# Fitting a minibinder to a charged phosphatase surface

A surface that mixes charged and greasy side chains poses a chemical problem: a binder has to cover the nonpolar atoms while leaving each charge with either water or a suitable partner. Here that surface belonged to a phosphotyrosine protein phosphatase I domain-containing protein from Acidobacteriota, and the binder was a helical miniprotein of 89 residues. Every structure and effect described here was computed, and none rests on measurement.

Target sequence: MIAQMLMIVSLSMGQPAKPAAPEVVFVCEHGAAKSVIATAYFNKIAAERGLRARATYRGVNPQTDLSVGALKGLRDDGLATPDRKPSPITQADVDAAAVIFAIGCTLPANATASGKAGSWDDVPEDKGYAATRGAIKKHVEHLIDELLKKQRSQ

Starting binder: NSANYYKLVLEVFDEGDKDPEYAAMDAEIKALEAELTPEELAEVESKLEENVLSSGMSKEEMIAKYVEYQKERLELLRKALAEKEAAAQ

In silico complex, binder last:
Amino acid sequence: MIAQMLMIVSLSMGQPAKPAAPEVVFVCEHGAAKSVIATAYFNKIAAERGLRARATYRGVNPQTDLSVGALKGLRDDGLATPDRKPSPITQADVDAAAVIFAIGCTLPANATASGKAGSWDDVPEDKGYAATRGAIKKHVEHLIDELLKKQRSQ
Amino acid sequence: NSANYYKLVLEVFDEGDKDPEYAAMDAEIKALEAELTPEELAEVESKLEENVLSSGMSKEEMIAKYVEYQKERLELLRKALAEKEAAAQ
């Protein structure tokens, strides 16, 4: 009885979850709009194109709540909307990430030093959802193209 | 918790779209948007307050803020089209 329970628990606990897809971390200043939009478009397009990677979002200086404009824009575009408050990029995030992209913000030194960081500095600020989404979508498509090439060579 | 709040925000968008005050202006908003270029629309959006909802609000407050935002947007769209038409003369 006890040995069977320990074996069952051990097998459940000793079997890691199937390896998660590589994680892309998008970072903007507040973690509430640009990184959120990038995450939603990345996850949709990656799934459509057979890329086995997933994105998430973080802020350098997170605000309390997600941008209403971003939530409405994503809902109107028919994309998945996020279900989590803005949160700061942590060392654990940097360690777990395959790739980190700053969108109009300065990453903390640990993220910059990781060798995983890139930057998109040409995404419009304060020009409304459509302009921001358009620029982010172009960058996301190029990133997915690069990641697909890497996935196919493995 | 966070998941419940963002689900509520999505419900507010859906219920706000059906609010009689918004419904009365929706057709005009869409017609005005059709008369403006993406750049002109982006200029209108740049003048709006983006973060009008917060987790401290009731659902009723959120719907009121959403409708208020759409009224402000309608006024700016009317101005943008009027300015565009004046410049074309």
């Amino acid at each position: 009885m006890i040995a069977q329970m320990l074996m069952i628990v051990s097998l459940s606990m000793g079997q890691p979850a199937k390896p998660a897809a590589p994680e892309v971390v998008f970072v903007c200043e507040h973690g509430a709009a640009k990184s959120v939009i990038a995450t939603a478009y990345f996850n949709k397009i990656a799934a459509e194109r057979g890329l086995r990677a997933r994105a998430t979002y973080r802020g350098v200086n997170p605000q309390t709540d997600l941008s209403v404009g971003a939530l409405k824009g994503l809902r109107d575009d028919g994309l998945a909307t996020p279900d989590r408050k803005p949160s700061p990029i942590t060392q654990a995030d940097v360690d777990a990430a395959a790739v980190i992209f700053a969108i109009g913000c300065t990453l903390p030194a640990n993220a910059t030093a990781s060798g995983k960081a890139g930057s998109w500095d040409d995404v419009p600020e304060d020009k409304g959802y459509a302009a921001t989404r358009g620029a982010i979508k172009k960058h996301v498509e190029h990133l997915i193209d690069e990641l697909l090439k890497k996935q196919r060579s493995q | 918790n966070s998941a419940n709040y963002y689900k509520l925000v999505l419900e507010v968008f859906d219920e706000g779209d059906k609010d009689p005050e918004y419904a009365a202006m929706d057709a005009e908003i869409k017609a005005l948007e059709a008369e403006l270029t993406p750049e002109e629309l982006a200029e209108v959006e740049s003048k709006l307050e983006e973060n009008v909802l917060s987790s401290g609000m009731s659902k009723e407050e959120m719907i009121a803020k959403y409708v208020e935002y759409q009224k402000e947007r309608l006024e700016l769209l009317r101005k943008a089209l009027a300015e565009k038409e004046a410049a074309a003369q």

In the starting model, binder helix 1 lay against a target helix and its flanking loops. Binder Y6 hydrogen-bonded to target D65 and the backbone of L66, binder F13 nestled among target V68, L71, K72 and R75, and binder D14 and D17 formed salt bridges with that same arginine. Binder helix 3 met a separate patch around target K127 and G128, and the loop following it passed target V68. Each mutant was compared with the baseline, meaning the best design up to that point.

## Helix 3 and the loop beyond it

The first mutant swapped E to D at position 45, in binder helix 3, and was predicted to bind more weakly. E45 had rested against target G128 and hydrogen-bonded to the backbone of target Y129. Aspartate keeps the charge but is a methylene shorter, so lost reach was a plausible cause. The mutant could not be placed reliably on the target, leaving its contacts unknown.

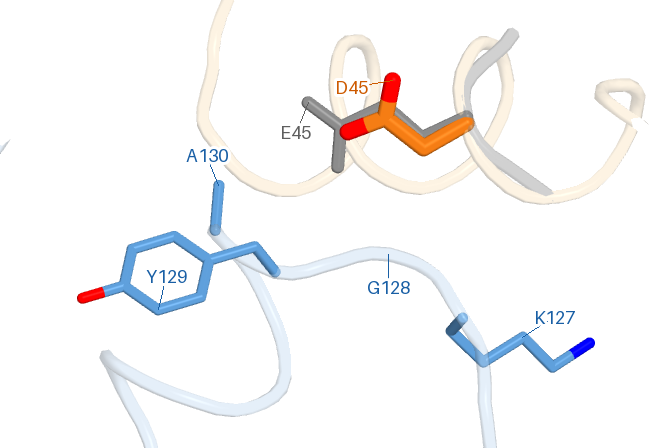
E to D at position 45 near target K127, G128, Y129 and A130, with the old side chain gray, the new one orange and target residues blue. The close-ups each come from a single predicted structure, whose polar contacts are dashed; some don't hold up in repeat predictions, and the text doesn't count them.

With S to E at position 54, the modelled interaction was essentially unchanged. Neither residue made a lasting contact with the target from this loop position, so the added charge presumably had little to act on. The starting design remained the baseline.

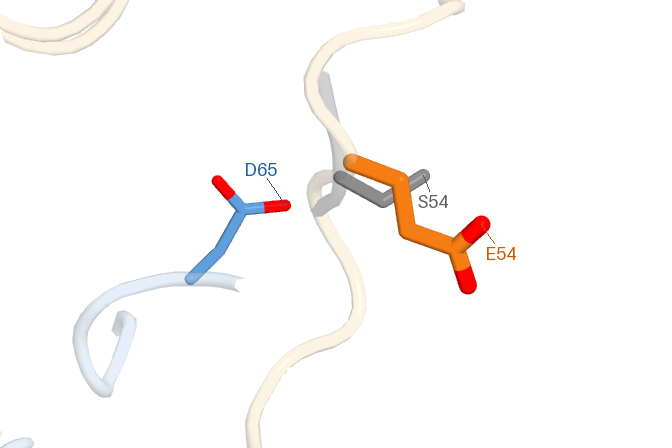
S to E at position 54, shown with target D65.

Swapping E to K at position 50, in the same loop, made the modelled interaction weaker. E50 had only grazed target V68 and G69, and the lysine mutant gave no trustworthy arrangement of the complex. A charge reversal might be unwelcome near a site rich in lysine and arginine, but such faint contacts did not establish a cause.

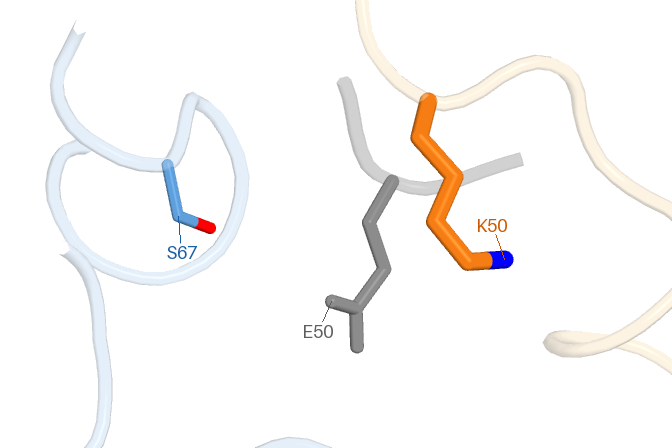
E to K at position 50, shown with target S67.

## Polar side chains on helix 1 and the loop

The mutant with D to N at position 17 was expected to be a weaker binder. On helix 1, D17 had formed a salt bridge with target R75. Asparagine has nearly the same shape without the charge, which suggested that the charge itself mattered, although the mutant's placement was too uncertain to show what the amide did.

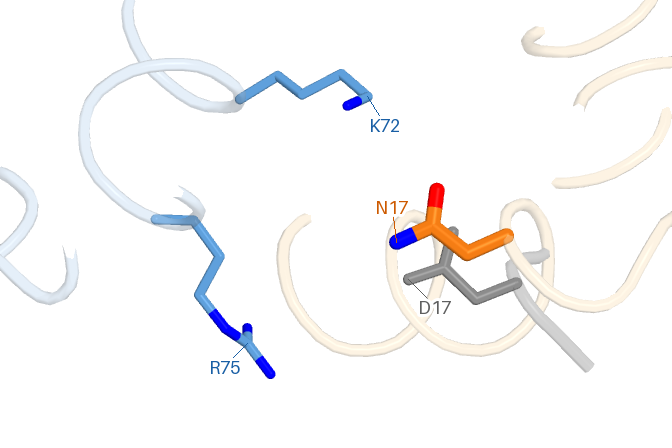
D to N at position 17, with target K72 and R75.

Next came S to V at position 55, which was predicted to bind more weakly and was set aside. The loop serine had just brushed target D65, and no dependable binding geometry emerged with valine. A branched, nonpolar side chain may have suited this loop poorly, but the contacts offered little explanation.

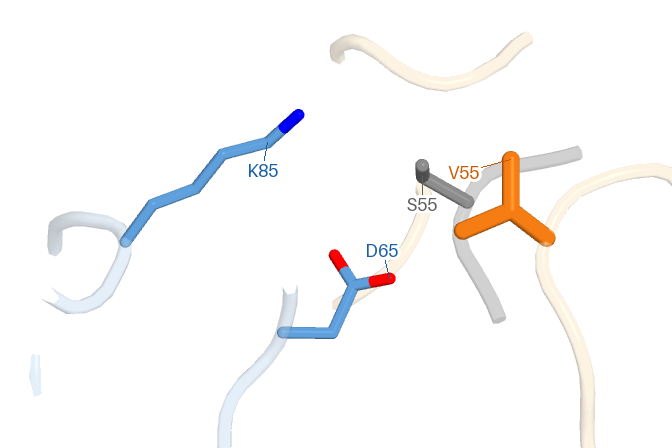
S to V at position 55, with target D65 and K85.

## Along helix 3 and into the loop

The modelled interaction got stronger with P to D at position 38. Proline had made no persistent target contact from this spot in helix 3, whereas aspartate lay against target A130. Elsewhere, binder N51 lost its hydrogen bond to the backbone of target V68. The gain could have come from the new packing or from releasing proline's constraint on the backbone. This mutant became the baseline.

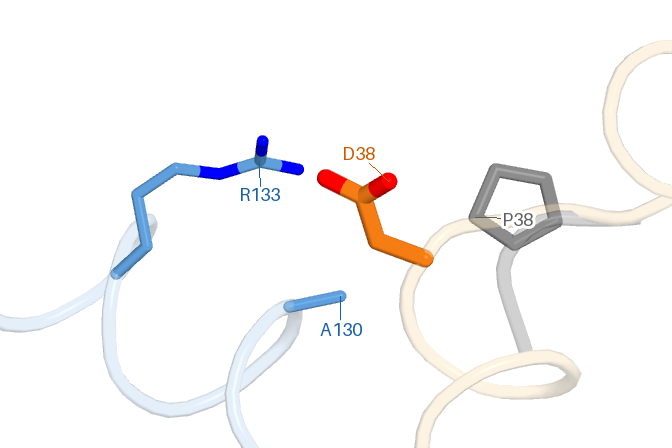
P to D at position 38, with target A130 and R133.

On that background, N to D at position 51 was predicted to bind far more tightly. The local contacts did not explain it: N51 had skimmed target Q63, L66, S67 and V68, while D51 skimmed only Q63. Farther away, binder Y5 gained packing against target D65, and binder D26 formed a salt bridge with target K72 while also approaching the like-charged target D76. Binder E45 lost its hydrogen bond to target Y129. Any benefit therefore seemed indirect. The swap was carried forward alongside D38.

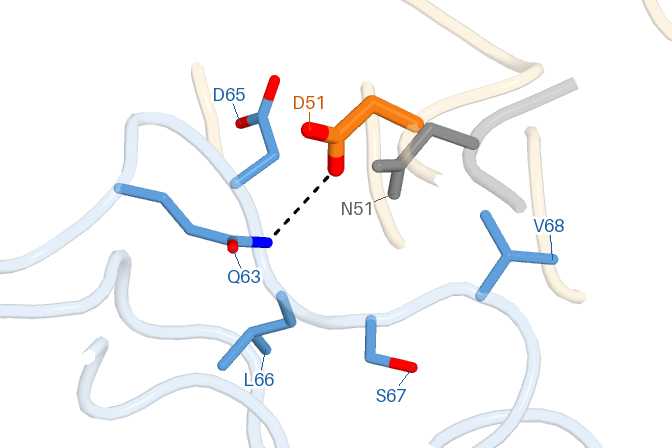
N to D at position 51, with target Q63, D65, L66, S67 and V68.

## Aliphatic side chains on helices 1 and 3

Changing G to L at position 16 gave what was expected to be a stronger binder. Neither residue held a contact with the target, and the only addition, binder D17 coming near target D76, paired like charges and hardly explained a gain. Leucine favors a helix much more than glycine does, so it may have steadied helix 1. L16 joined D38 and D51 in the baseline.

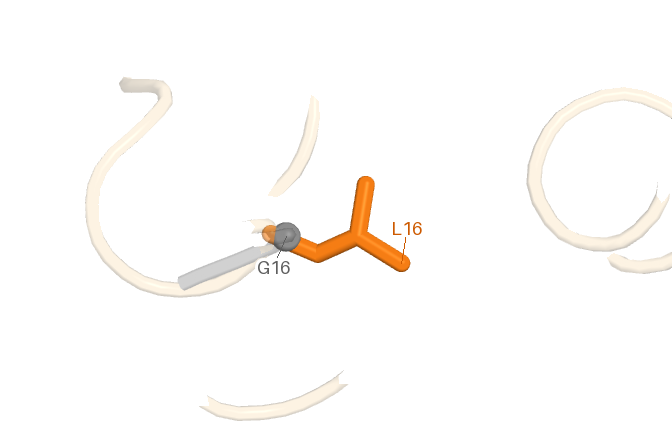
G to L at position 16, with no target residue near enough to be drawn.

With E to I at position 45, the modelled interaction became weaker. Glutamate had lain against target K127 and G128; isoleucine kept only K127, and binder E33 lost its packing on target A130. Taken with the earlier aspartate mutant, this suggested that the position needed glutamate's combination of length and a polar tip, which neither a shorter acid nor a branched hydrocarbon supplied.

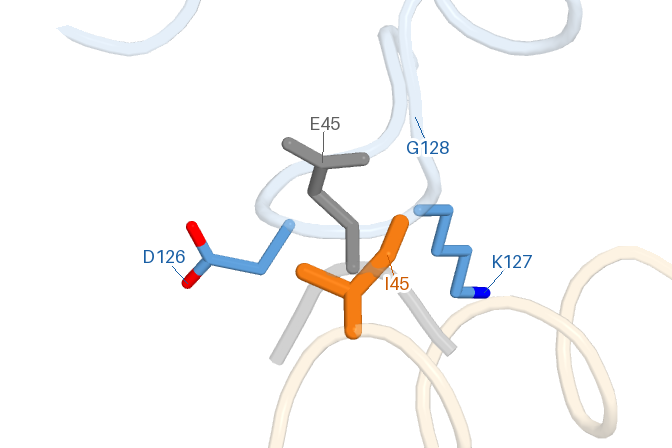
E to I at position 45, with target D126, K127 and G128.

## The loop beside target V68

The swap of L to F at position 53 was predicted to weaken binding greatly. Both side chains rested on target V68, but in the mutant, helix 2 lost contacts. Binder D26 no longer bridged to target K72 or sat near target D76, and binder K30 stopped packing against that aspartate. The ring may thus have disturbed the fit well beyond the loop.

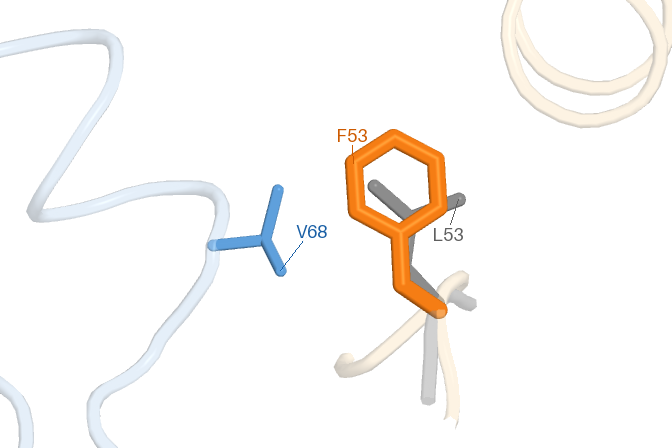
L to F at position 53, with target V68.

Reversing an earlier swap, D to N at position 51 left predicted binding about level. D51 had no stable target contact in this baseline, and the restored asparagine only grazed target Q63. The large earlier gain therefore did not appear to require this charge once L16 was present, a reminder that a swap's effect can depend on its background. D51 stayed.

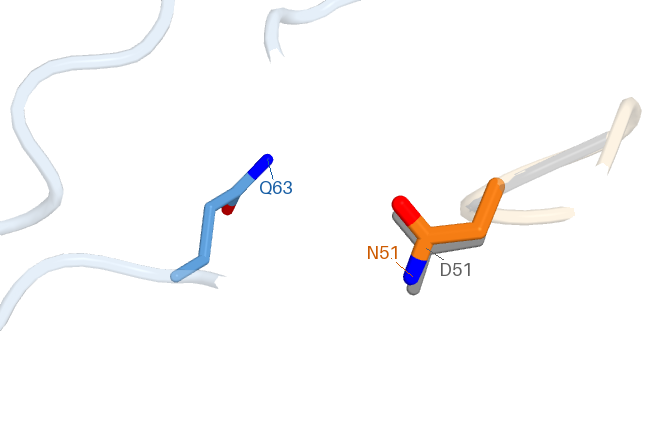
D to N at position 51, with target Q63.

For L to Y at position 53, the modelled interaction held roughly steady, and leucine was retained. Tyrosine kept the contact with target V68, which binder V52 now touched as well. Since tyrosine is slightly larger than phenylalanine, bulk alone could not account for the phenylalanine result. The hydroxyl or the added V52 packing may have compensated.

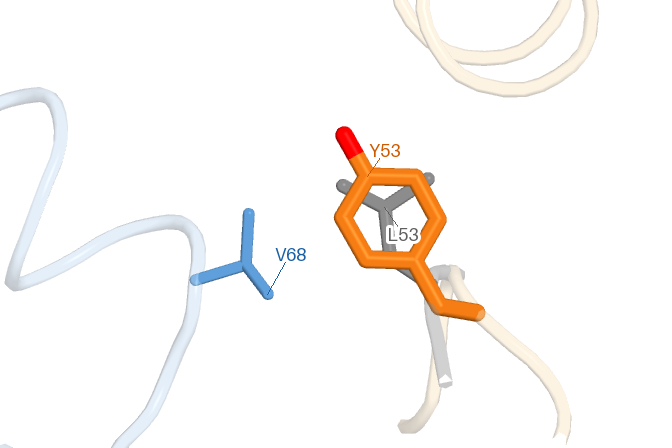
L to Y at position 53, with target V68.

## The helical faces toward the target

A mutant carrying Y to M at position 5, on helix 1, was expected to be a much weaker binder. Y5 had leaned on target D65, whereas methionine met target V68 and the binder shifted. Binder Y6 lost its hydrogen bonds to target D65 and the L66 backbone, along with its packing on target K85. In the new position, binder V9 touched target V68, and binder E45 bridged to target R133 while nearing the like-charged target D77. These contacts apparently did not repay the losses, suggesting that the Y5 ring helped hold Y6 in register.

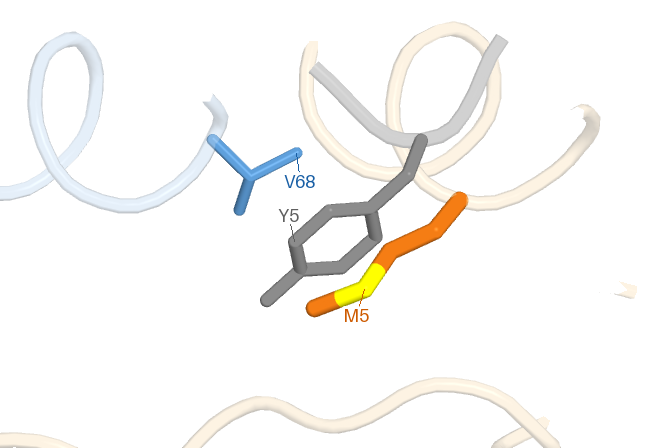
Y to M at position 5, with target V68 and the old binder laid onto the new pose.

Predicted binding scarcely moved with D to I at position 38, so aspartate stayed. In this baseline D38 sat against target A131, and isoleucine did the same. Because such different side chains served equally well, the earlier gain here probably owed more to replacing proline than to adding a negative charge.

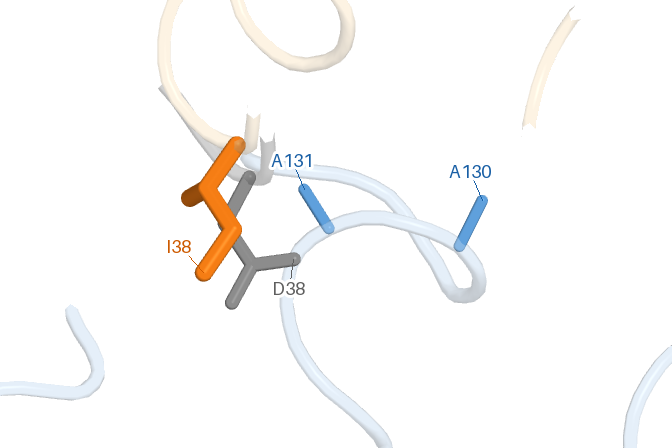
D to I at position 38, with target A130 and A131.

On helix 2, K to Y at position 30 made the modelled interaction much weaker. K30 had packed against target D76 and formed a salt bridge with it, despite lying near the positive target K72. Tyrosine kept no lasting target contact. Lysine's flexible chain and charged tip seemed well suited to D76, particularly with the binder's acidic D17 and D26 also close to that residue.

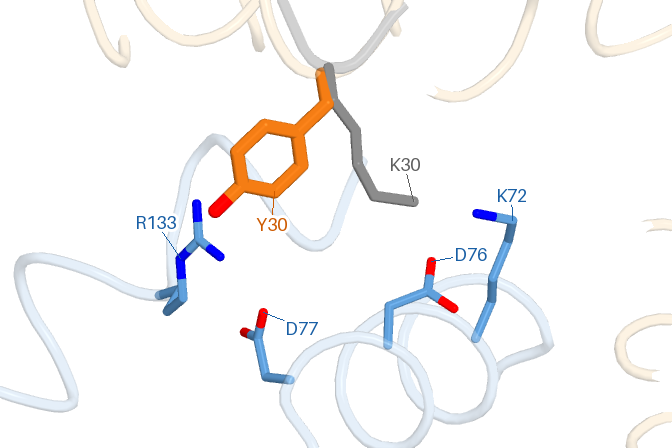
K to Y at position 30, with target K72, D76, D77 and R133.

The mutant with F to Y at position 13 was predicted to bind far more weakly. From helix 1, F13 had fitted among target V68, L71, K72 and R75, where the carbon stems of lysine and arginine can extend a nonpolar surface. The added hydroxyl may have been crowded or buried without a partner, though no reliable model of the bound mutant was available to check this.

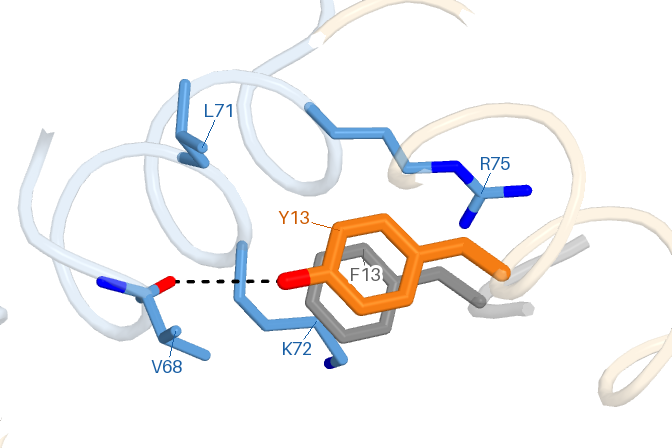
F to Y at position 13, with target V68, L71, K72 and R75.

## The interface as a whole

The best design combined P to D at position 38, N to D at position 51 and G to L at position 16. It was predicted to bind far more tightly than the starting binder, and its interface was modelled with confidence.

Final binder: NSANYYKLVLEVFDELDKDPEYAAMDAEIKALEAELTDEELAEVESKLEEDVLSSGMSKEEMIAKYVEYQKERLELLRKALAEKEAAAQ

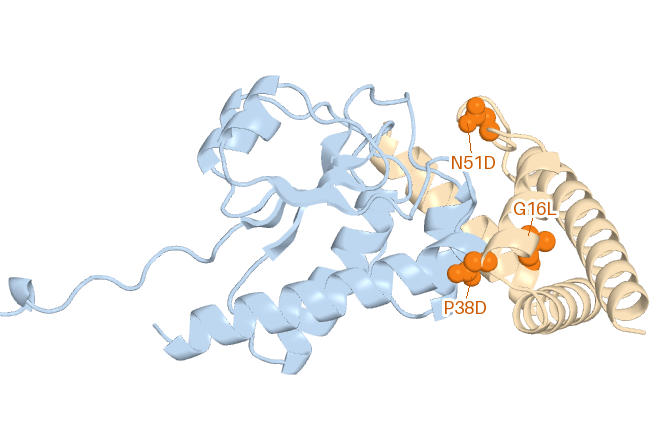
The whole final complex, with the target pale blue, the binder pale orange and side chains that differ from the start as orange spheres.

The predictions favored an aromatic face on binder helix 1: Y5 against target D65, Y6 hydrogen-bonding to target D65 and L66, and F13 on the patch around target V68 and L71. Complementary charges lay alongside it, with binder D14 and D17 meeting target R75, binder D26 meeting target K72, and binder K30 meeting target D76. Of these positions, 6, 14 and 26 were never swapped, so their roles rested on modelled contacts alone.

Elsewhere on the binder, the predictions favored a full-length glutamate at 45 and a helix-forming leucine at 16, and accepted aspartate or isoleucine at 38 and leucine or tyrosine at 53. They disfavored proline at 38, lysine at 50, phenylalanine at 53, valine at 55 and a neutral amide at 17. On the main helical face, the swaps most clearly to avoid were those that took the ring from Y5, removed the charge from K30 or added a hydroxyl to F13.